Scientist: The target is a uracil-DNA glycosylase-like domain-containing protein, with this sequence: MEQTFEEYIQELRNCTLCKDRLTPAPIFLGNQQSKIVHISQAPSHNVAITQKPFNDASGKKLRETWYQISDELFYNPDNFCFTSIGLCYPGKTKNGGDKQPPAICAKTWLHRTLSWVDNELYILIGAKAANHFFKGQDFADLVFRDQEINGKKALVLPHPSPLNIKWFKNHPEFYQTRVGEIRAEIQMVLEK

The starting design is a 64-residue minibinder: QEPPLTPDEQAALAAYRRRDADAFDRALKRIIGEDSDMSDEEIIRHLDRLIEAIGDDDDDSPYV

Backbone model:
Amino acid sequence: MEQTFEEYIQELRNCTLCKDRLTPAPIFLGNQQSKIVHISQAPSHNVAITQKPFNDASGKKLRETWYQISDELFYNPDNFCFTSIGLCYPGKTKNGGDKQPPAICAKTWLHRTLSWVDNELYILIGAKAANHFFKGQDFADLVFRDQEINGKKALVLPHPSPLNIKWFKNHPEFYQTRVGEIRAEIQMVLEK
Amino acid sequence: QEPPLTPDEQAALAAYRRRDADAFDRALKRIIGEDSDMSDEEIIRHLDRLIEAIGDDDDDSPYV
Repeated sequence: MEQTFEEYIQELRNCTLCKDRLTPAPIFLGNQQSKIVHISQAPSHNVAITQKPFNDASGKKLRETWYQISDELFYNPDNFCFTSIGLCYPGKTKNGGDKQPPAICAKTWLHRTLSWVDNELYILIGAKAANHFFKGQDFADLVFRDQEINGKKALVLPHPSPLNIKWFKNHPEFYQTRVGEIRAEIQMVLEK
Repeated sequence: QEPPLTPDEQAALAAYRRRDADAFDRALKRIIGEDSDMSDEEIIRHLDRLIEAIGDDDDDSPYV
């Protein structure tokens, strides 16, 4: 291998492929031994400003309500590798929501990053991340059953955004049962 | 009897339509999270009214 992981991540962090449509500022946290590869859609505006993954309302729900883990455990790169379909904040639409991440980002970086990390578990947050790996499958089916990526277990979660109110209303079994199962899987992996 | 949307419900709807997650969360908490006297049934009724006002099919995947 001619390139080290540190050199690879430097290349990733210096990416400017999307400079004509956003301000490049790739968000990545993790190392080669991260136990869990955690893949989301894209950074929010506050994440981009603070350069800290999930430093927003969605992240607070994820840590405090869903996973119930400390900031120390969540932000330890030995535990979690945080990456995304789009590594940079994509900007706002005229209606105020976040734009979709540029397709070129995952095509350039996602597979390469995954090839470096020797993880035990994958977590996919939201339909955009899930559809990248499991095209054409029903999203709720993906959430409620364990999946597999590269021979390793993969867990699909709905996006924790408060705006996702309809999905949670329509799938009460998530809070009743599934989130606890996912929490237990994470706990088991982190305690090894 | 079905009253009109409250000011907090109107604020939540407006925040939802502009995709403002923080404002929506704050409005939602004022509706259901701060009122310890509100029964579970009343909370569910507020949520159902809000979901009805949001409506269908701007996109079944609001997972931005």

Where do they meet?

Colleague: Mainly along the target's stretch from P162 to K169. Binder Y16, A21, F24 and I51 cover a hydrophobic patch formed by target P162, L163 and I165. On the binder's third helix, D48 forms a salt bridge with target K169, and the G55 backbone hydrogen-bonds to target K166. All structures and outcomes here are computed predictions, with nothing measured in a lab.

Scientist: What happens with R17E/I51A/G55Q in the binder?

Colleague: R17 grazes target N95, I51 rests against target I165, K166 and K169, and G55 makes that backbone bond. The modelled interaction gets weaker. A51 reaches only K169, and the backbone bond to K166 passes to binder I54. Lost hydrophobic coverage is a likely cause, though the changes aren't separated.

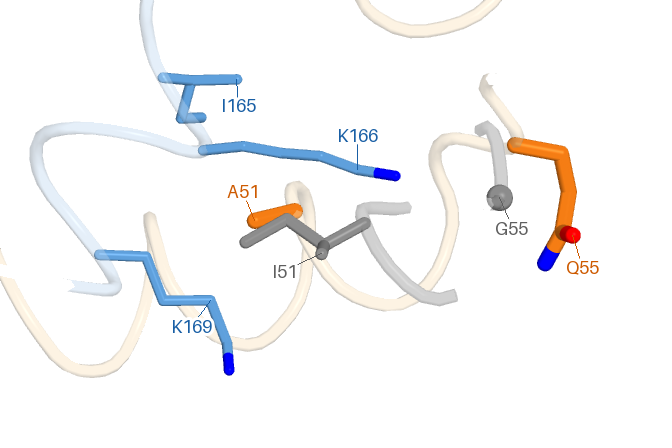
I51A/G55Q near target I165, K166 and K169, with old side chains gray, new ones orange and target residues blue. Only one of the repeated predictions is pictured each time, with dashes for its possible hydrogen bonds; the discussion ignores those that don't recur across predictions.

Scientist: And L50Q alone?

Colleague: L50, on the third helix, only brushes target I165. Predicted affinity is lower. Q50 has no lasting target contact, and new contacts elsewhere don't compensate. The leucine may help hold the binder's helices together, which a polar side chain would do less well.

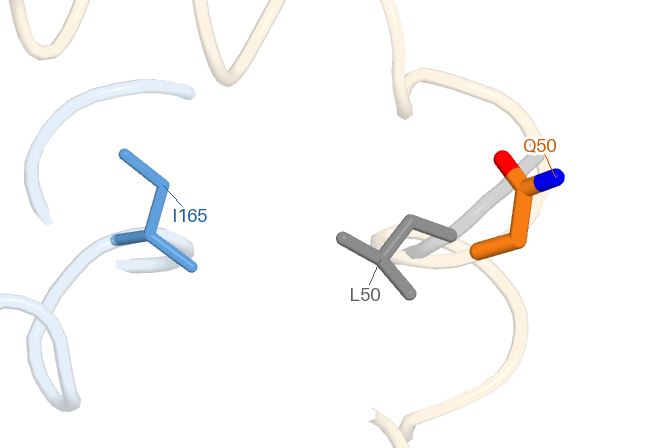
L50Q beside target I165.

Scientist: How does D20K/D48G/I51E fare?

Colleague: Loop residue D20 skims target L163, while D48 and I51 both engage target K169. Computed binding goes down sharply, and no reliable pose emerges. Plausibly, losing a salt bridge and putting a charge against target I165 both hurt, and glycine may loosen the helix.

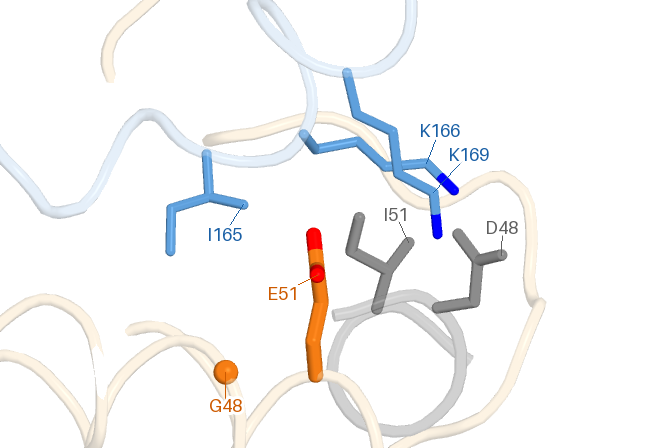
I51E/D48G with target I165, K166 and K169.

Scientist: What about R18A/R30N/E34R?

Colleague: R18 lightly touches target N95 and G96, and the other two have no steady partner. Predicted binding is essentially unchanged, so the starting design stays. A18 still grazes G96, and these side chains appear to contribute little.

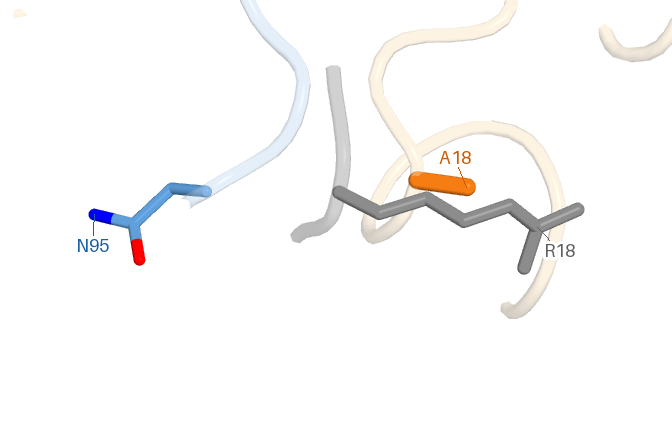
R18A next to target N95.

Scientist: Suppose the candidate is D25P/L47G/I51Y.

Colleague: D25 lies against target P162, L47 brushes target I165, and I51 covers that same isoleucine. This candidate is predicted to bind far more weakly, with no dependable placement. Proline and glycine can both destabilize helices, and tyrosine may be too large for position 51.

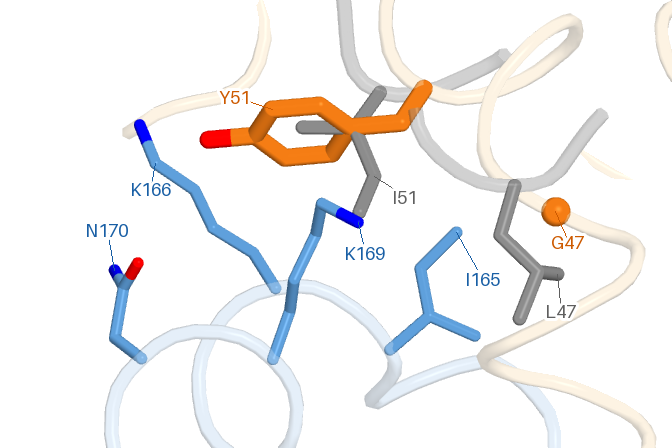
I51Y/L47G with target I165, K166, K169 and N170.

Scientist: And D22Y/F24N/D25V, all on the second helix?

Colleague: D22 just reaches target A57, F24 sits on target P162, L163 and I165, and D25 adjoins P162. The modelled interaction gets much weaker. The pose is uncertain, but a small polar asparagine seems a poor substitute for a ring covering a hydrophobic patch.

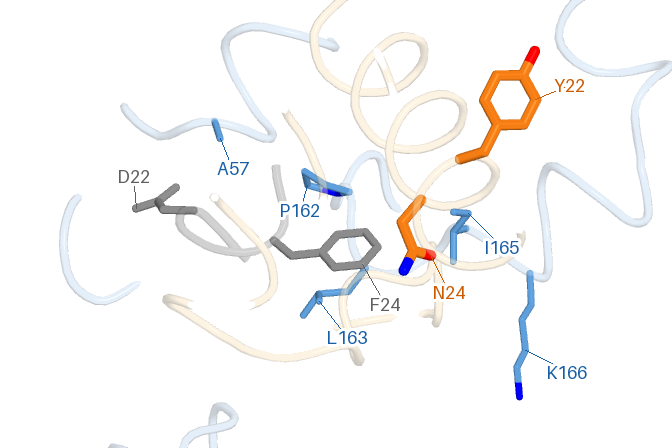
F24N/D22Y laid onto the earlier design's pose, near target A57, P162, L163 and I165.

Scientist: What does I44L do?

Colleague: I44, on the third helix, has no consistent contact with the target. The change is predicted to strengthen binding, giving a new best design so far. L44 nestles against target I165, F168 and Y175, while binder D40 meets Y175 and binder E41 hydrogen-bonds to target Q176. Leucine branches farther from the backbone than isoleucine, which probably lets it fit this hydrophobic surface.

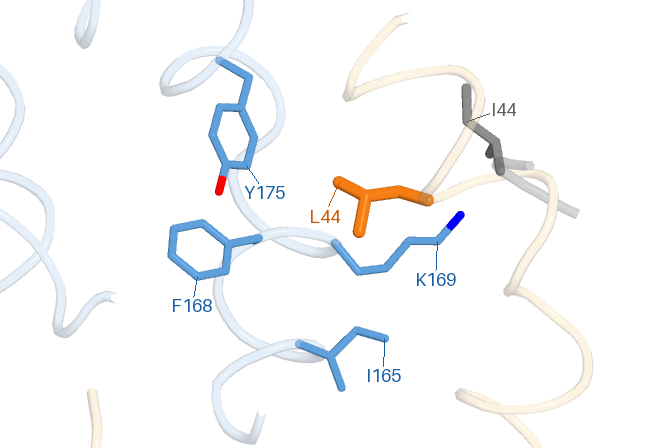
I44L with target I165, F168, K169 and Y175, the old binder laid onto the new pose.

Scientist: Building on that, what about R18S/R19G/S61N?

Colleague: R18 grazes target N95 and G96, R19 leans on target G96 and G97, and S61, in the binder's tail, has no steady partner. Computed binding goes up, and all three changes carry forward. N61 hydrogen-bonds to target N164, while S18 and G19 lightly touch the target loop around G96. Salt bridges also appear from binder D40 to target K61 and binder D56 to target K166. Smaller residues may let the binder settle better, or the new hydrogen bond may matter more.

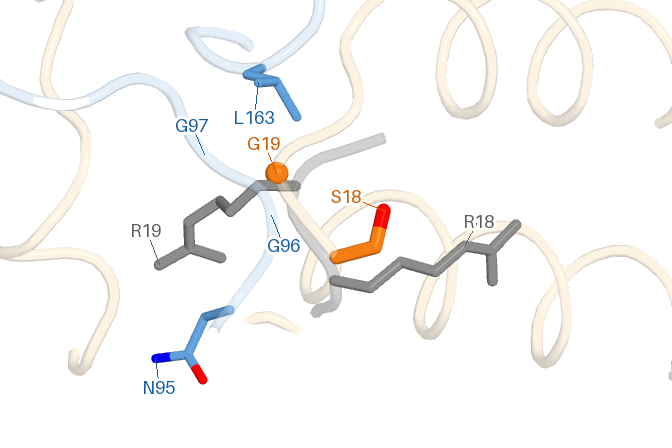
R19G/R18S beside target N95, G96, G97 and L163.

Scientist: How about G55D/D58Q/D59P?

Colleague: G55 bonds through its backbone to target K166, and the two tail aspartates have no stable contacts. Predicted affinity is lower than for the best design so far. D55 and Q58 only graze K166, and binder E41 loses its packing against target Q176. The backbone bond seems to go without a good replacement.

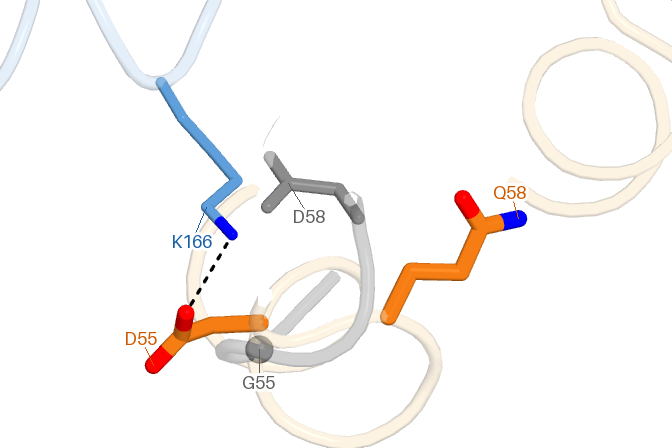
G55D/D58Q around target K166.

Scientist: And Y16N/E41Y/D48W?

Colleague: Y16 rests on target L163, E41 contacts target Y175 and Q176, and D48 pairs with target K169. Together these changes are predicted to weaken binding greatly, leaving no trustworthy pose. They probably remove hydrophobic and polar contacts at once, so none can take the blame alone.

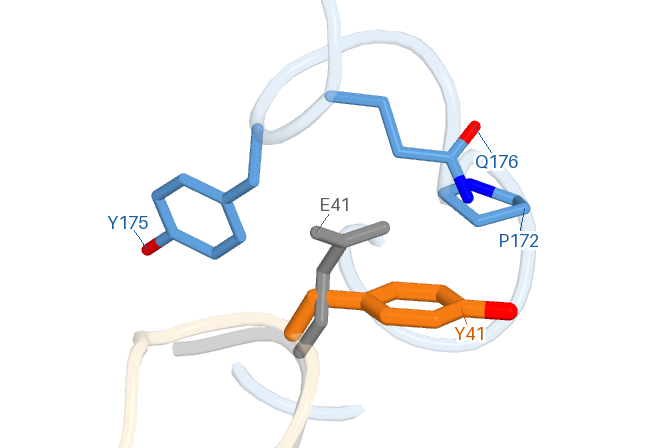
E41Y near target P172, Y175 and Q176.

Scientist: What comes of R49N/G55D/D58Q?

Colleague: R49 and D58 lack steady target contacts, and G55 has its backbone bond to target K166. The modelled interaction gets stronger, and this becomes the best design so far. D55 now packs against K166 and forms a salt bridge, replacing the one from binder D56. The backbones of binder Q58 and D60 also bond to K166, and binder V64 makes a backbone bond with target A127. Surrounding the lysine's positive charge with oxygens probably helps. Yet G55D/D58Q also appears in the weaker candidate with D59P, so its value depends on context.

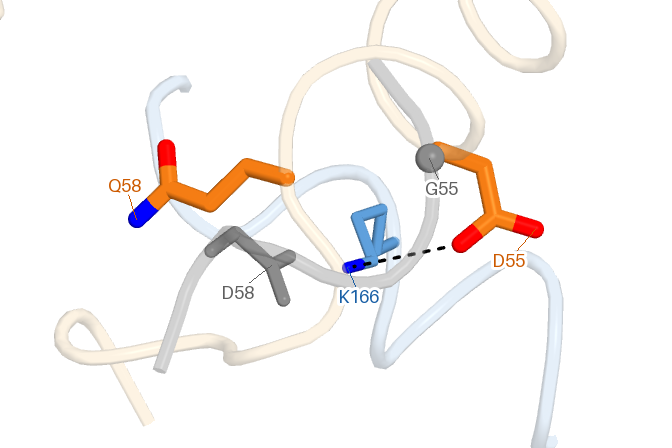
G55D/D58Q beside target K166.

Scientist: From there, what about D20Y/D55K/Q58E?

Colleague: D20 skims target L163, while D55 and Q58 hold target K166. Computed binding drops steeply, and the binder can't be placed with confidence. Lysine at 55 would turn attraction to K166 into repulsion, though the other changes may contribute.

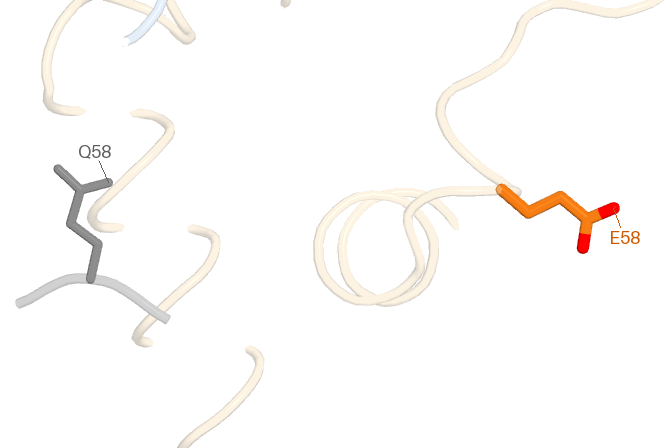
Q58E laid onto the earlier design's pose, with no target residue close enough to draw.

Scientist: And D59P by itself?

Colleague: D59 now hydrogen-bonds to target K166 through its backbone. The candidate is predicted to bind more tightly, so proline is kept. P59 makes the same bond, so contacts don't explain the gain; it may stiffen the tail in a useful shape. This design differs from the weaker G55D/D58Q/D59P candidate only by R49N, suggesting that position 49 matters indirectly.

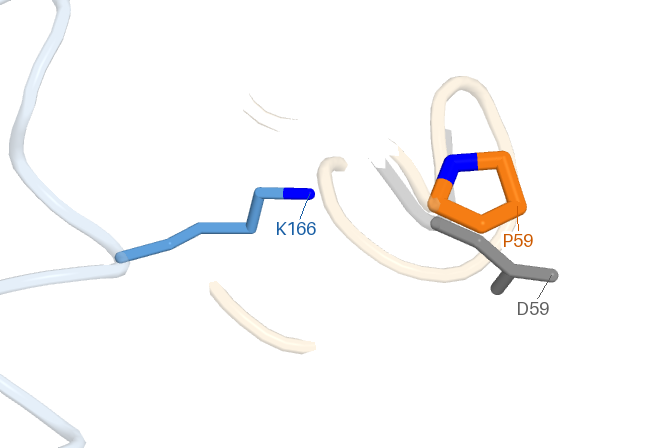
D59P next to target K166.

Scientist: What is the effect of F24R?

Colleague: F24 covers target P162, L163 and I165. Predicted affinity is far lower, with no credible pose. This single change isolates position 24, where burying a charge against nonpolar side chains is probably costly.

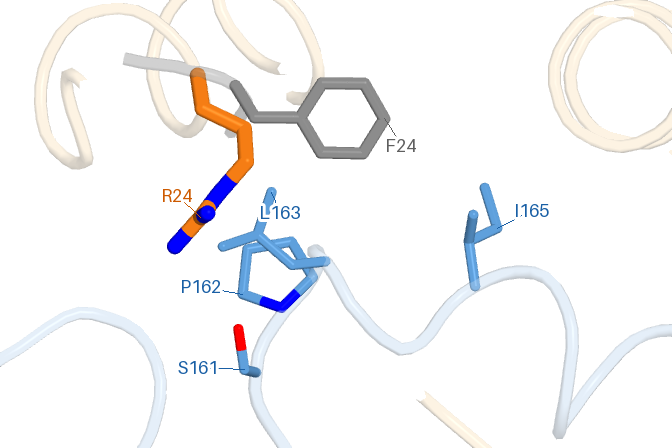
F24R laid onto the earlier design's pose, with target S161, P162, L163 and I165.

Scientist: And L44F?

Colleague: L44 fits against target I165, F168 and Y175. The change is predicted to weaken binding. F44 keeps F168 and meets target K169 but loses I165 and Y175, and binder D40 loses its salt bridge to target K61. Since isoleucine also trails leucine, shape seems to count as well as hydrophobicity.

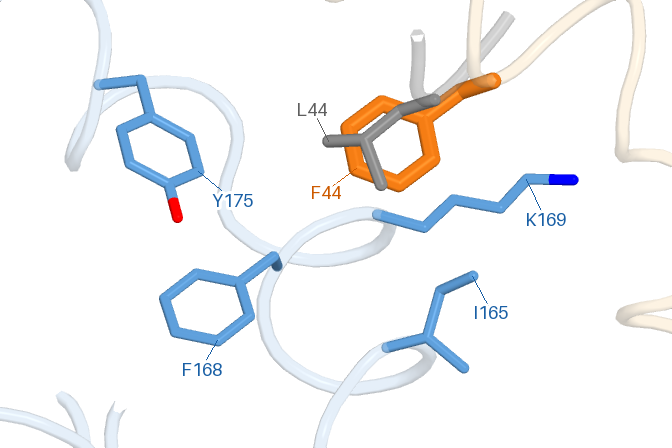
L44F among target I165, F168, K169 and Y175.

Scientist: How does D20L/F24Y/K29T compare?

Colleague: D20 brushes target L163, F24 covers the hydrophobic patch, and K29 sits near the like charge of target K60. The modelled interaction becomes much weaker, without a settled pose. Any relief of repulsion is evidently outweighed. Tyrosine's hydroxyl may suit the patch poorly, but every candidate altering D20 also falls sharply, so the cause stays open.

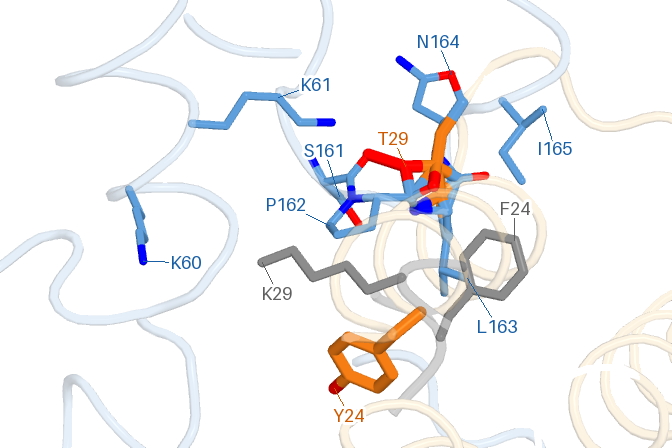
F24Y/K29T with target K60, K61, P162, L163 and I165.

Scientist: What about S18A/G19R/E41A?

Colleague: S18 and G19 lightly touch the target loop around G96, and E41 now just reaches target Y175 and Q176. Computed binding goes down. R19 again leans on target G96 and G97, A41 has no steady contact, and the bridge from binder D40 to target K61 disappears. That fits a preference for glycine at 19, although E41A could also be responsible.

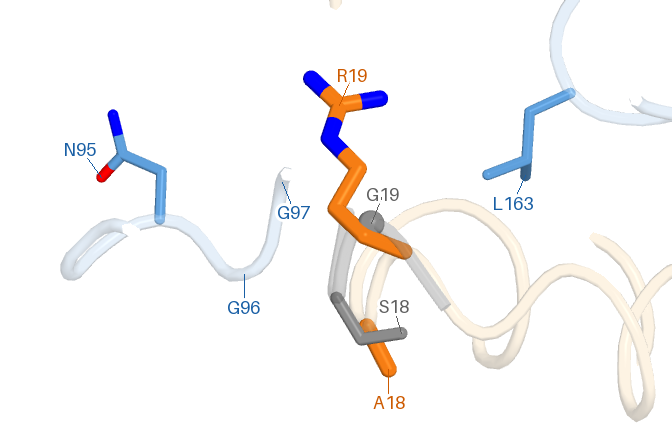
G19R/S18A near target N95, G96, G97 and L163.

Scientist: Which design is best overall?

Colleague: The one carrying R18S/R19G/I44L/R49N/G55D/D58Q/D59P/S61N. Its interface is confidently modelled, and it is predicted to bind far more tightly than the start: QEPPLTPDEQAALAAYRSGDADAFDRALKRIIGEDSDMSDEEILRHLDNLIEAIDDDQPDNPYV

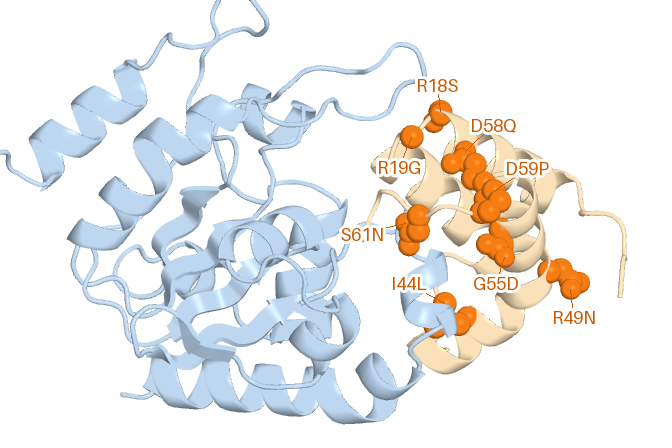
The final complex, with the target pale blue, the binder pale orange and side chains that differ from the start as orange spheres.

Scientist: So what does this target want from a binder?

Colleague: The predictions favor hydrophobic cover for target P162, L163 and I165, supplied by binder F24 with Y16, A21 and I51, and a leucine at 44 extending it to target F168 and Y175. Single changes support F24 and L44 most directly, along with L50 at the edge of the interface.

Around that center, they favor acidic binder residues facing target lysines: D40 with K61, D48 with K169, and D55 with K166. The preferred tail offers backbone bonds to K166, includes P59, and places N61 by target N164 and V64 against target A127, F139 and W167. Asparagine at binder position 49 appears to help indirectly, while small residues at 18 and 19 have support only from combined changes.

The predictions argue against charged or polar replacements at binder positions 24 and 51, phenylalanine at 44, a positive charge at 55, and new glycines or prolines within the helices. Many of those warnings come from grouped changes, so they are less certain than the single-change results.